Interviewer: The target is a DUF99 family protein from the TACK group: MTRTLTVKKEIRTLGLDLCNPRRLMGAVTRGSDYLDGVLVLPSKPTLESIQVASAIIRKRFFPELRLIMTHDPEKQLNPDEIERLTKLPVITVNSTRKRRSDGFKSYKVGQKQLQVKSYLPRRILQEILSTTWTTGMLPEPLRIAHLLARSRFSRKHPFPSQQINSPPRSLDSGTCFAVLS

The starting nanobody, numbered sequentially along its chain, is: EVQLVESGGGLVQPGGSLRLSCAASRFFSFFPWMYWVRQAPGKGLEWVSEIDRSGSSTKYPDSVKGRFTISRDNAKNTLYLQMNSLRPEDTAVYYCAATVFYSGSPPSGDFDYRGQGTLVTVSS

Modelled complex:
Amino acid sequence: MTRTLTVKKEIRTLGLDLCNPRRLMGAVTRGSDYLDGVLVLPSKPTLESIQVASAIIRKRFFPELRLIMTHDPEKQLNPDEIERLTKLPVITVNSTRKRRSDGFKSYKVGQKQLQVKSYLPRRILQEILSTTWTTGMLPEPLRIAHLLARSRFSRKHPFPSQQINSPPRSLDSGTCFAVLS
Amino acid sequence: EVQLVESGGGLVQPGGSLRLSCAASRFFSFFPWMYWVRQAPGKGLEWVSEIDRSGSSTKYPDSVKGRFTISRDNAKNTLYLQMNSLRPEDTAVYYCAATVFYSGSPPSGDFDYRGQGTLVTVSS
């Protein structure tokens, strides 16, 4: 049986924000509209891809999840391992404010531009971005995950494990977005 | 779009061997996991094997473990199922299948793609 692969408007997507080396924040959205869930994992000295994949699989939202996006400038995770363990496609997003990393390609939605690395065909990636990216500088799952991470630190609300007090040592190698709309 | 086409089915005696192939029209490597499933006459789909993108992770149900081997050649966009020590109960239409956006467990899960199938008949 053959069918054309399409991206539904309400595709459930998990965005993982790893800009903070002390904590992973995750947000699940329906396209660009609703927040369906969150994921918080403390990053002790290291955060292993198998631990992240296991946490995702145990979540109540996992059966309806279709896609994982990551913003991981310090390359803490192996996207191929996350994909293998969850059986879901993983796309890696990078800031367009720095030189592109190896294997990233530029994508535009309206006036917005982003660097993306994925095994998925360009048509499918364009459709995903059009569906999930309506406001701000990141697709909605990543935008929300980043805001949750920064909002909690800014208000000094404790997470169960860690807060960020200083930026990572490798500020020049990666860009975490300074302001998100 | 992507089309999956199975081949290599036929009539074989019990204890015999067959090798099934599944050719993809394009972009074989963007599927995180690929599968063989089968449907015996009058029965539902049964999961037969699965393999990840790299080919390093494979799984089988007990009914075929040790007799069947899944493999893939990403350069040729081809999936294989080597079937040895065939039994009459292996008689079925065999399908290759693939997922992109689906996280469900086979065989009850939906697949994004499935071929038309190839018939394997194991009979004297």
């Amino acid at each position: 049986m053959t069918r054309t692969l399409t991206v539904k408007k309400e595709i459930r997507t998990l965005g993982l924000d790893l800009c903070n080396p002390r904590r992973l924040m995750g947000a699940v959205t329906r396209g660009s509209d609703y927040l369906d869930g969150v994921l918080v994992l403390p990053s002790k000295p290291t955060l292993e891809s198998i631990q992240v994949a296991s946490a995702i699989i145990r979540k109540r939202f996992f059966p309806e999840l279709r896609l994982i996006m990551t913003h991981d400038p310090e390359k803490q995770l192996n996207p191929d391992e996350i994909e293998r363990l969850t059986k879901l496609p993983v796309i890696t997003v990078n800031s367009t404010r720095k030189r592109r990393s190896d294997g990233f390609k530029s994508y535009k939605v309206g006036q917005k531009q982003l660097q993306v690395k994925s095994y998925l065909p360009r048509r499918i990636l364009q459709e995903i971005l059009s569906t999930t990216w309506t406001t701000g500088m990141l697709p909605e799952p990543l935008r929300i995950a980043h805001l949750l991470a920064r909002s909690r630190f800014s208000r000094k609300h404790p997470f169960p494990s860690q807060q960020i007090n200083s930026p990572p040592r490798s500020l020049d190698s990666g860009t975490c977005f300074a302001v998100l709309s | 779009e992507v089309q999956l086409v199975e081949s290599g089915g036929g009539l074989v005696q019990p204890g015999g061997s067959l090798r099934l192939s599944c050719a993809a029209s394009r972009f074989f490597s963007f599927f995180p996991w690929m599968y063989w499933v089968r449907q015996a006459p009058g029965k539902g789909l049964e999961w037969v094997s699965e393999i990840d993108r790299s080919g390093s992770s494979t799984k089988y149900p007990d009914s075929v473990k040790g007799r069947f081997t899944i493999s893939r050649d990403n350069a040729k966009n081809t999936l294989y199922l080597q079937m040895n020590s065939l039994r009459p109960e292996d008689t079925a239409v065999y399908y290759c299948a693939a997922t992109v956006f689906y996280s469900g467990s086979p065989p009850s899960g939906d697949f994004d793609y499935r071929g038309q199938g190839t018939l394997v008949t194991v009979s004297s």

Designer: Every structure and effect described here comes from computational prediction, not measurement.

Interviewer: What happens with the binder mutations D52Q and Y113V?

Designer: D52, in CDR2, rests against target R84, and Y113, in CDR3, lies against target R3 and L5. Predicted affinity falls sharply, and no reliable bound arrangement emerges. Valine may be too small to cover the surface under the tyrosine ring, though losing a negative charge beside R84 could also matter. The starting design remains the incumbent.

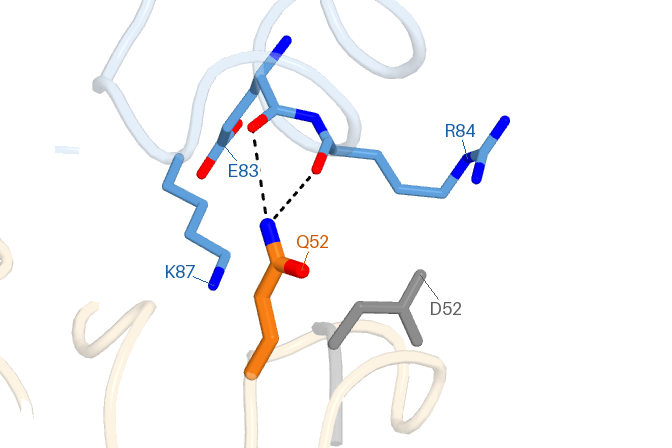
D52Q is shown with the old side chain in gray, the new one in orange, and target E83, R84 and K87 in blue. In every panel, a dashed line is a polar contact in that particular model; the text follows the consensus of the predictions, so the two can differ.

Interviewer: How about E50D with D112S?

Designer: E50 in CDR2 forms a salt bridge with target K87, while D112 in CDR3 contacts target L5. The pair is predicted to destabilize the complex severely, leaving the binder's placement uncertain. Aspartate keeps the charge of glutamate but is one carbon shorter, so it may fail to reach the lysine.

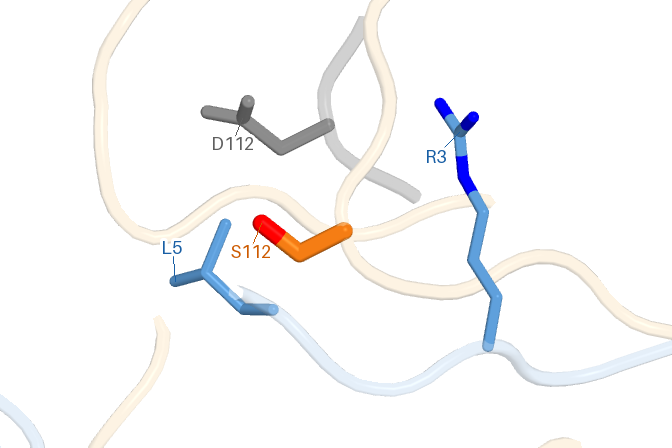
D112S is shown beside target R3 and L5.

Interviewer: What do P32S and W33Y do in CDR1?

Designer: P32 sits against E83 on a target helix. W33 hydrogen-bonds to the backbone of target R84 and leans on target K87. This mutant is expected to reduce affinity greatly. Its contacts can't be trusted, but serine probably loosens a loop that proline restrains, and tyrosine cannot place a hydrogen-bond donor where tryptophan does.

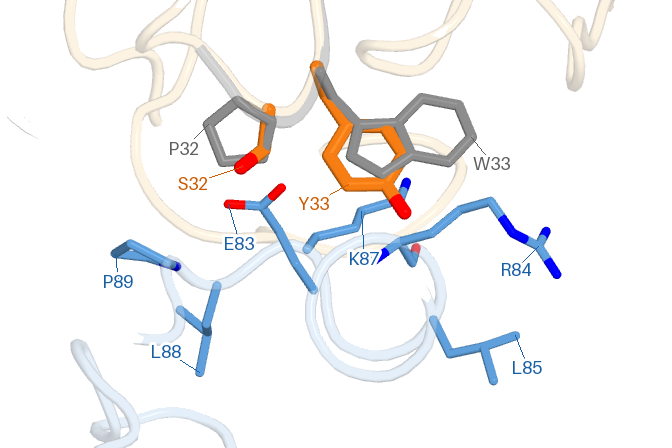
P32S and W33Y are overlaid on the incumbent's pose near target E83, R84 and K87.

Interviewer: And P32Q together with S103V?

Designer: P32 touches target E83, and S103 in CDR3 hydrogen-bonds to the backbone of target F62 while contacting that residue and target L88. There is a steep fall in predicted affinity, with no convincing docking. Valine has no hydroxyl to make that bond, and glutamine may fit poorly in proline's place.

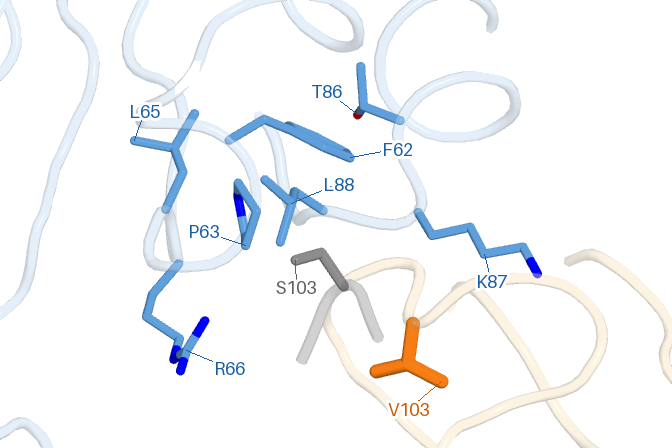
S103V is overlaid on the incumbent's pose near target F62, P63 and L88.

Interviewer: What about changing two phenylalanines, with F30L and F101E?

Designer: F30 in CDR1 lies along target Y119, L120 and P121. F101 in CDR3 nestles among target L5, V7, I11, R66, P89 and I128, and its backbone hydrogen-bonds to R66. The mutations are predicted to destabilize the complex badly, and the binding geometry is unresolved. Burying a charge in that largely hydrophobic pocket is the likeliest cost, although F30L may contribute.

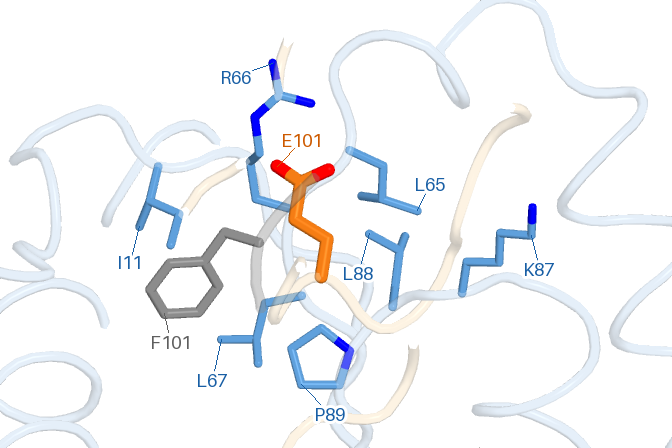
F101E is overlaid on the incumbent's pose among target I11, R66 and P89.

Interviewer: How does F30T fare with V100L?

Designer: F30 covers that same target loop, Y119 to P121, and V100 in CDR3 touches target L5. Predicted affinity rises, making this mutant the incumbent. T30 keeps target L120 and P121, while L100 reaches both L5 and L120. Binder F27 gains contact with target P121, binder P32 meets target K87, and binder S57 hydrogen-bonds to target R84. In exchange, binder F101 loses target V7 and I128, and binder S103 stops resting on target F62. A smaller residue at 30 may let the loops settle differently, but neither mutation can be credited alone.

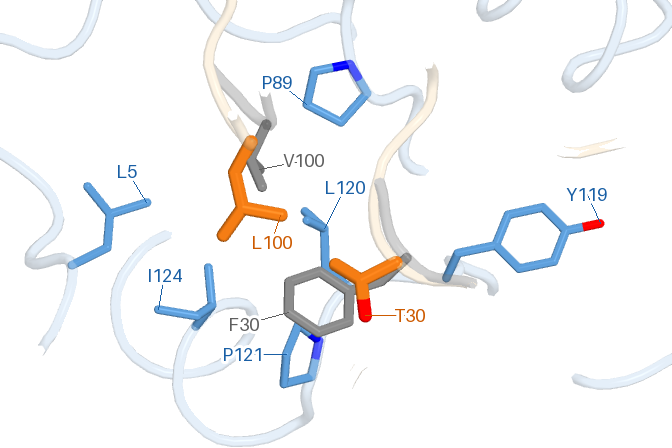
F30T and V100L are shown with target L5, Y119, L120 and P121.

Interviewer: On that background, what comes of R53K and D112N?

Designer: R53 in CDR2 makes a salt bridge with target E83 and lies against target Y119, whereas D112 only grazes target L5. The pair is expected to reduce affinity drastically, and gives no dependable complex to inspect. Lysine stays positive, but it may lack the reach and flat guanidinium group needed to engage both of arginine's partners.

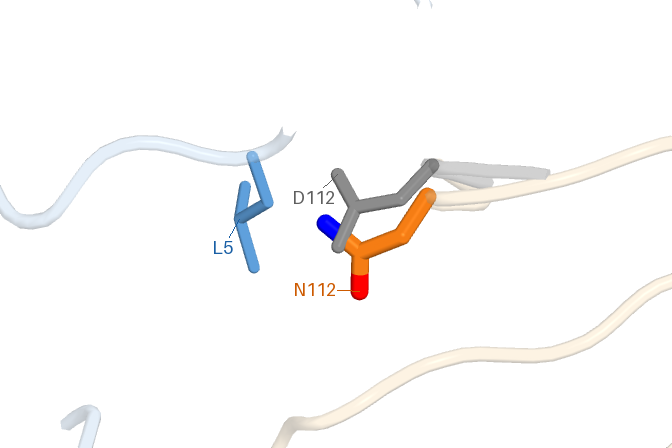
D112N is overlaid on the incumbent's pose beside target L5.

Interviewer: What if L100V restores the valine, alongside Y102S?

Designer: L100 contacts target L5 and L120, and Y102, also in CDR3, leans on target K87. This combination is predicted to stabilize the complex and becomes the incumbent, carrying T30, V100 and S102 forward. V100 touches only L5, and S102 just brushes target R66, K87 and L88. Binder F101 picks up target V7 and I128 again, plus its backbone hydrogen bond to R66. Binder T30 loses target L120, and binder S57 loses its bond to target R84. Smaller neighbors may let F101 seat more fully in its pocket.

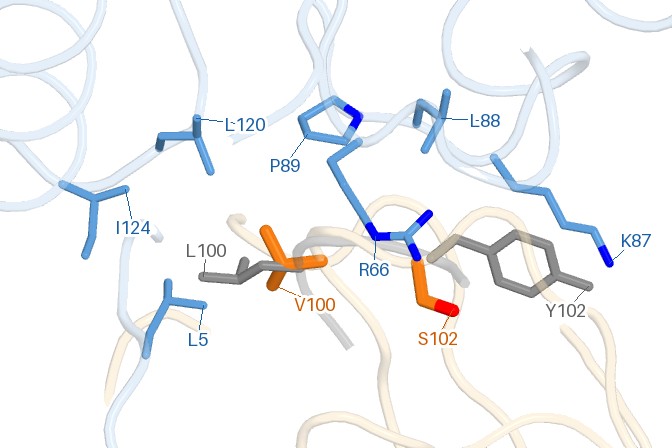
L100V and Y102S are shown with target L5, R66, K87 and L120.

Interviewer: Where do W33D and R53H lead?

Designer: W33 lies against target R84 and K87 and bonds to the R84 backbone, while R53 engages target E83 and Y119. Predicted affinity falls a long way, and the binder finds no clear position. Aspartate offers little of tryptophan's broad surface, and a short, mostly neutral histidine is unlikely to keep the salt bridge.

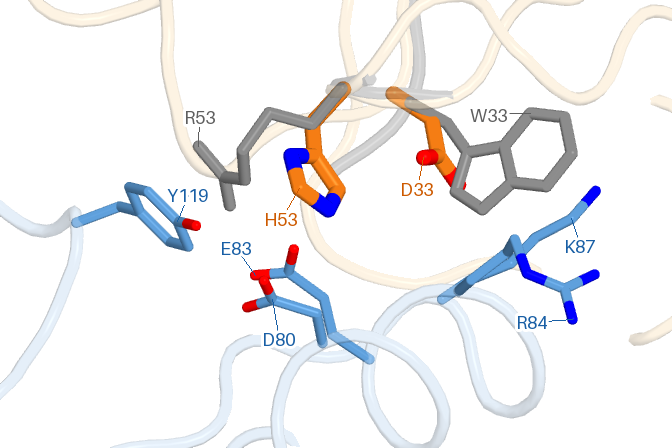
W33D and R53H are overlaid on the incumbent's pose near target E83, R84, K87 and Y119.

Interviewer: And T30Y with F101V?

Designer: T30 now hydrogen-bonds to the backbone of target Y119 and touches target P121. F101 fills its pocket, which here includes target I124. A large reduction in affinity is expected. With no trustworthy structure, the reason is an inference: valine probably leaves the pocket partly empty, and tyrosine is unlikely to reproduce threonine's short-range bond.

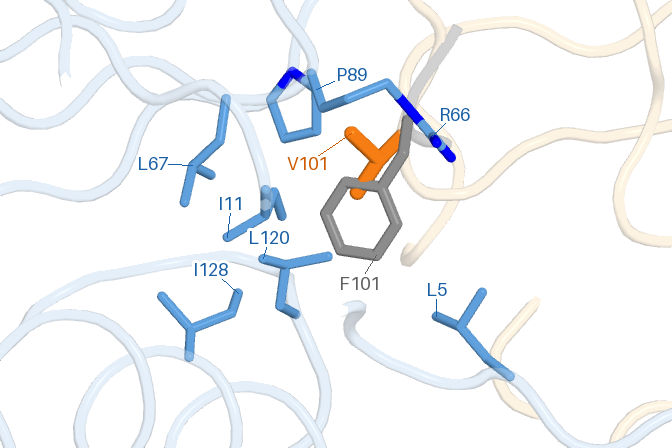
F101V is shown among target L5, I11, P89 and I128.

Interviewer: How do P32S and W33Y behave on the present incumbent?

Designer: Here P32 contacts target E83 and P89, and W33 still holds target R84 and K87. Once again the pair is predicted to destabilize the complex severely, with no settled binding mode. The changes at binder positions 30 and 102 apparently cannot make up for disturbing this part of CDR1.

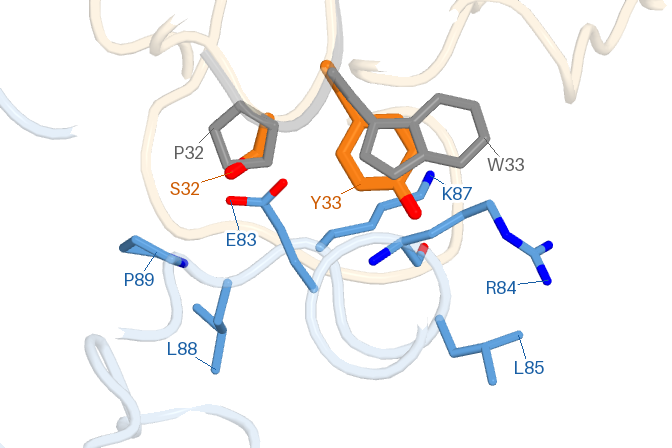
P32S and W33Y are overlaid on the incumbent's pose beside target E83, R84, K87 and P89.

Interviewer: What is the effect of Y35W and F101M?

Designer: Y35 in CDR1 makes only glancing contact with target K87, while F101 sits in the hydrophobic pocket. Predicted affinity falls heavily, and the new contacts are uncertain. Methionine is hydrophobic but flexible, so the pocket may need a rigid, flat ring. The bulkier tryptophan at 35 could also crowd its neighbors.

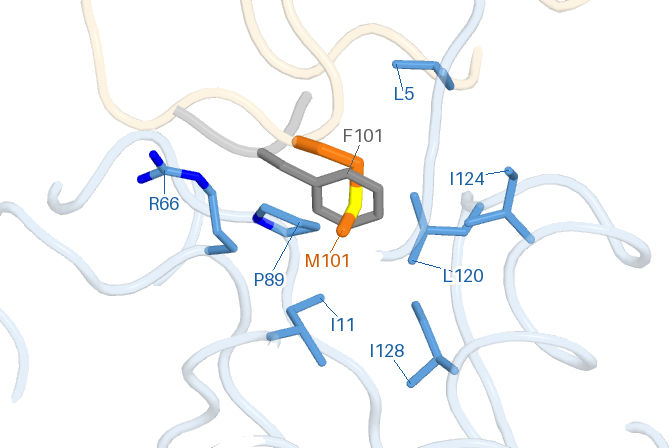
F101M is shown among target L5, I11, P89, I124 and I128.

Interviewer: Suppose S102Y brings back the tyrosine, together with S103M?

Designer: S102 skims target R66, K87 and L88, and S103 now hydrogen-bonds to the backbone of target P63. These mutations are expected to reduce affinity greatly, and no credible pose results. Methionine cannot replace the serine hydroxyl, and two large side chains next to binder F101 may hinder its seating.

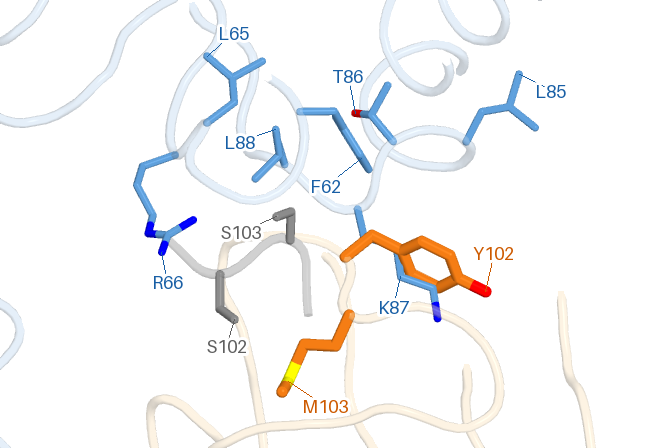
S102Y and S103M are overlaid on the incumbent's pose near target F62, R66, K87 and L88.

Interviewer: What about R53Y and S103T?

Designer: R53 pairs with target E83 and touches target Y119, and S103 bonds to target P63. The mutant is predicted to destabilize the complex strongly, leaving its geometry in doubt. Tyrosine cannot form the salt bridge, which may be explanation enough. Threonine keeps a hydroxyl, but whether its extra methyl fits can't be judged from this pair.

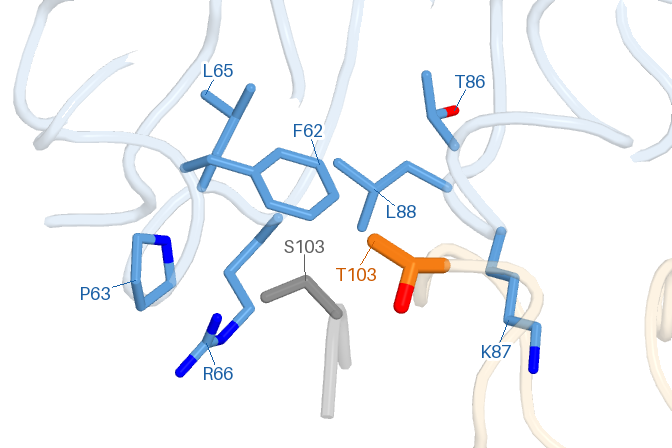
S103T is overlaid on the incumbent's pose near target F62, P63 and L88.

Interviewer: How does P32S combine with R53K?

Designer: Both original residues meet target E83, with P32 also touching target P89 and R53 touching target Y119. Predicted affinity plunges, and the binder cannot be placed with confidence. Perhaps the grip around E83 weakens from two sides at once.

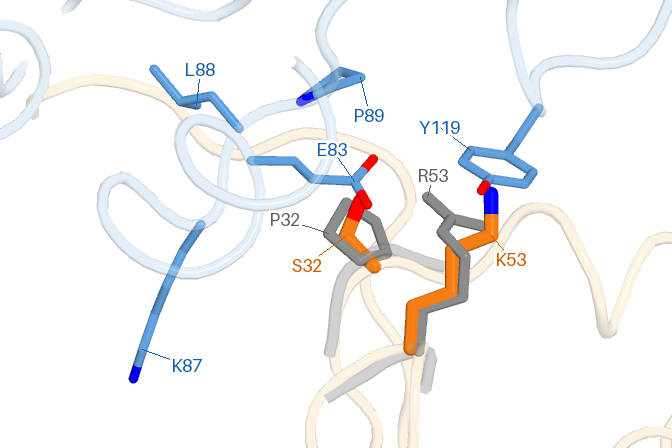
P32S and R53K are overlaid on the incumbent's pose near target E83, P89 and Y119.

Interviewer: And R53K with S105Y?

Designer: R53 spans target E83 and Y119, while S105 in CDR3 scarcely reaches target K87. This pair too is expected to reduce affinity sharply, without a well-defined interface. R53K has now fared badly with three different partners, which points toward a need for arginine, although it never appears alone.

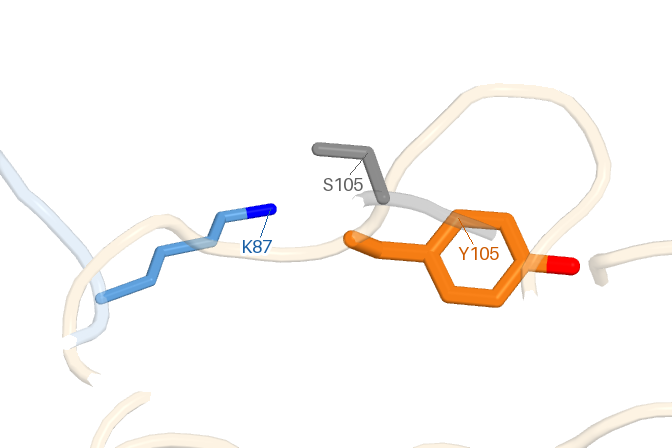
S105Y is overlaid on the incumbent's pose beside target K87.

Interviewer: What do S102G and Y113F change?

Designer: S102 lightly touches target R66, K87 and L88. Y113 lies on target R3 and L5 and hydrogen-bonds to the L5 backbone. Predicted affinity is essentially unchanged, so the incumbent stays. G102 makes the same faint contacts, and F113 keeps R3 and L5 without the hydrogen bond, while binder E1 loses target T2. The ring at 113 seems to matter more than its hydroxyl, and position 102 appears to need little side chain.

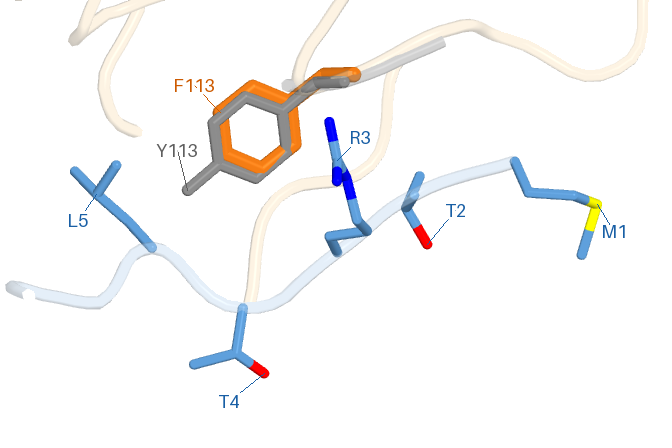
Y113F is shown beside target T2, R3, T4 and L5.

Interviewer: What happens with S105L and D112F?

Designer: S105 is marginally in contact with target K87, as D112 is with target R3. Expected affinity holds about level, and neither mutation is carried forward. L105 has no consistent partner, and the F112 backbone hydrogen-bonds to R3. Binder D110 gains a salt bridge with target K8, and binder F111 meets target R66. Binder F101 trades target L5 for L120, and binder Y113 loses its bond to L5. The gains and losses may simply cancel.

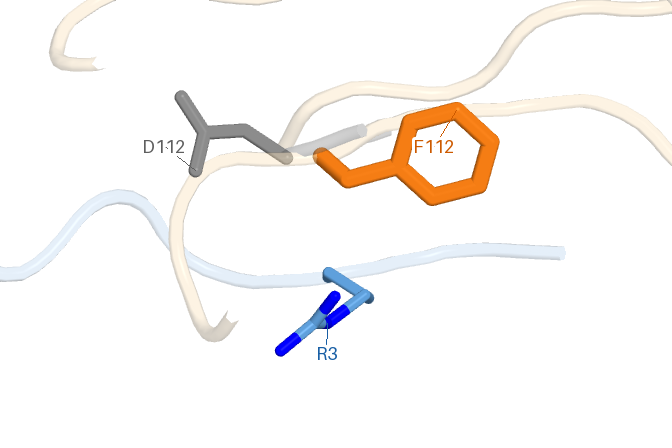
D112F is shown beside target R3.

Interviewer: Which design ranks highest overall?

Designer: The one that differs from the start by F30T and Y102S. Its predicted affinity is far higher, and its modelled interface is moderately confident. Its sequence is: EVQLVESGGGLVQPGGSLRLSCAASRFFSTFPWMYWVRQAPGKGLEWVSEIDRSGSSTKYPDSVKGRFTISRDNAKNTLYLQMNSLRPEDTAVYYCAATVFSSGSPPSGDFDYRGQGTLVTVSS

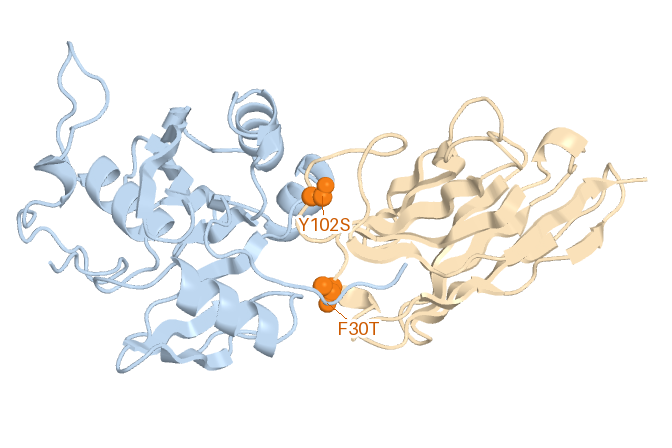
The whole final complex is shown with the target in pale blue, the binder in pale orange, and the F30T and Y102S side chains as orange spheres.

Interviewer: So what does this target want from a binder?

Designer: The mutations come in pairs, so individual roles are inferred. The predictions favor phenylalanine at binder position 101, filling the pocket of target L5, V7, I11, R66, P89, I124 and I128. They favor compact neighbors around it: valine at 100, serine or glycine at 102, and serine at 103 to bond to the target backbone.

Around target E83, R84 and K87, they favor keeping the binder's rigid P32, broad W33 and nearby D52, with salt bridges from binder R53 to E83 and binder E50 to K87. A small, hydrogen-bonding threonine at 30 suits the target loop from Y119 to P121, and an aromatic ring at 113 covers target R3 and L5. Binder positions 105 and 112 accept at least some variation.

The predictions argue against a charged, smaller or more flexible residue at 101, added bulk at 103, and replacing P32, W33 or R53. Even swaps that preserve charge, such as E50D and R53K, appear only in mutants with much lower predicted affinity, which suggests that reach and shape matter here along with charge.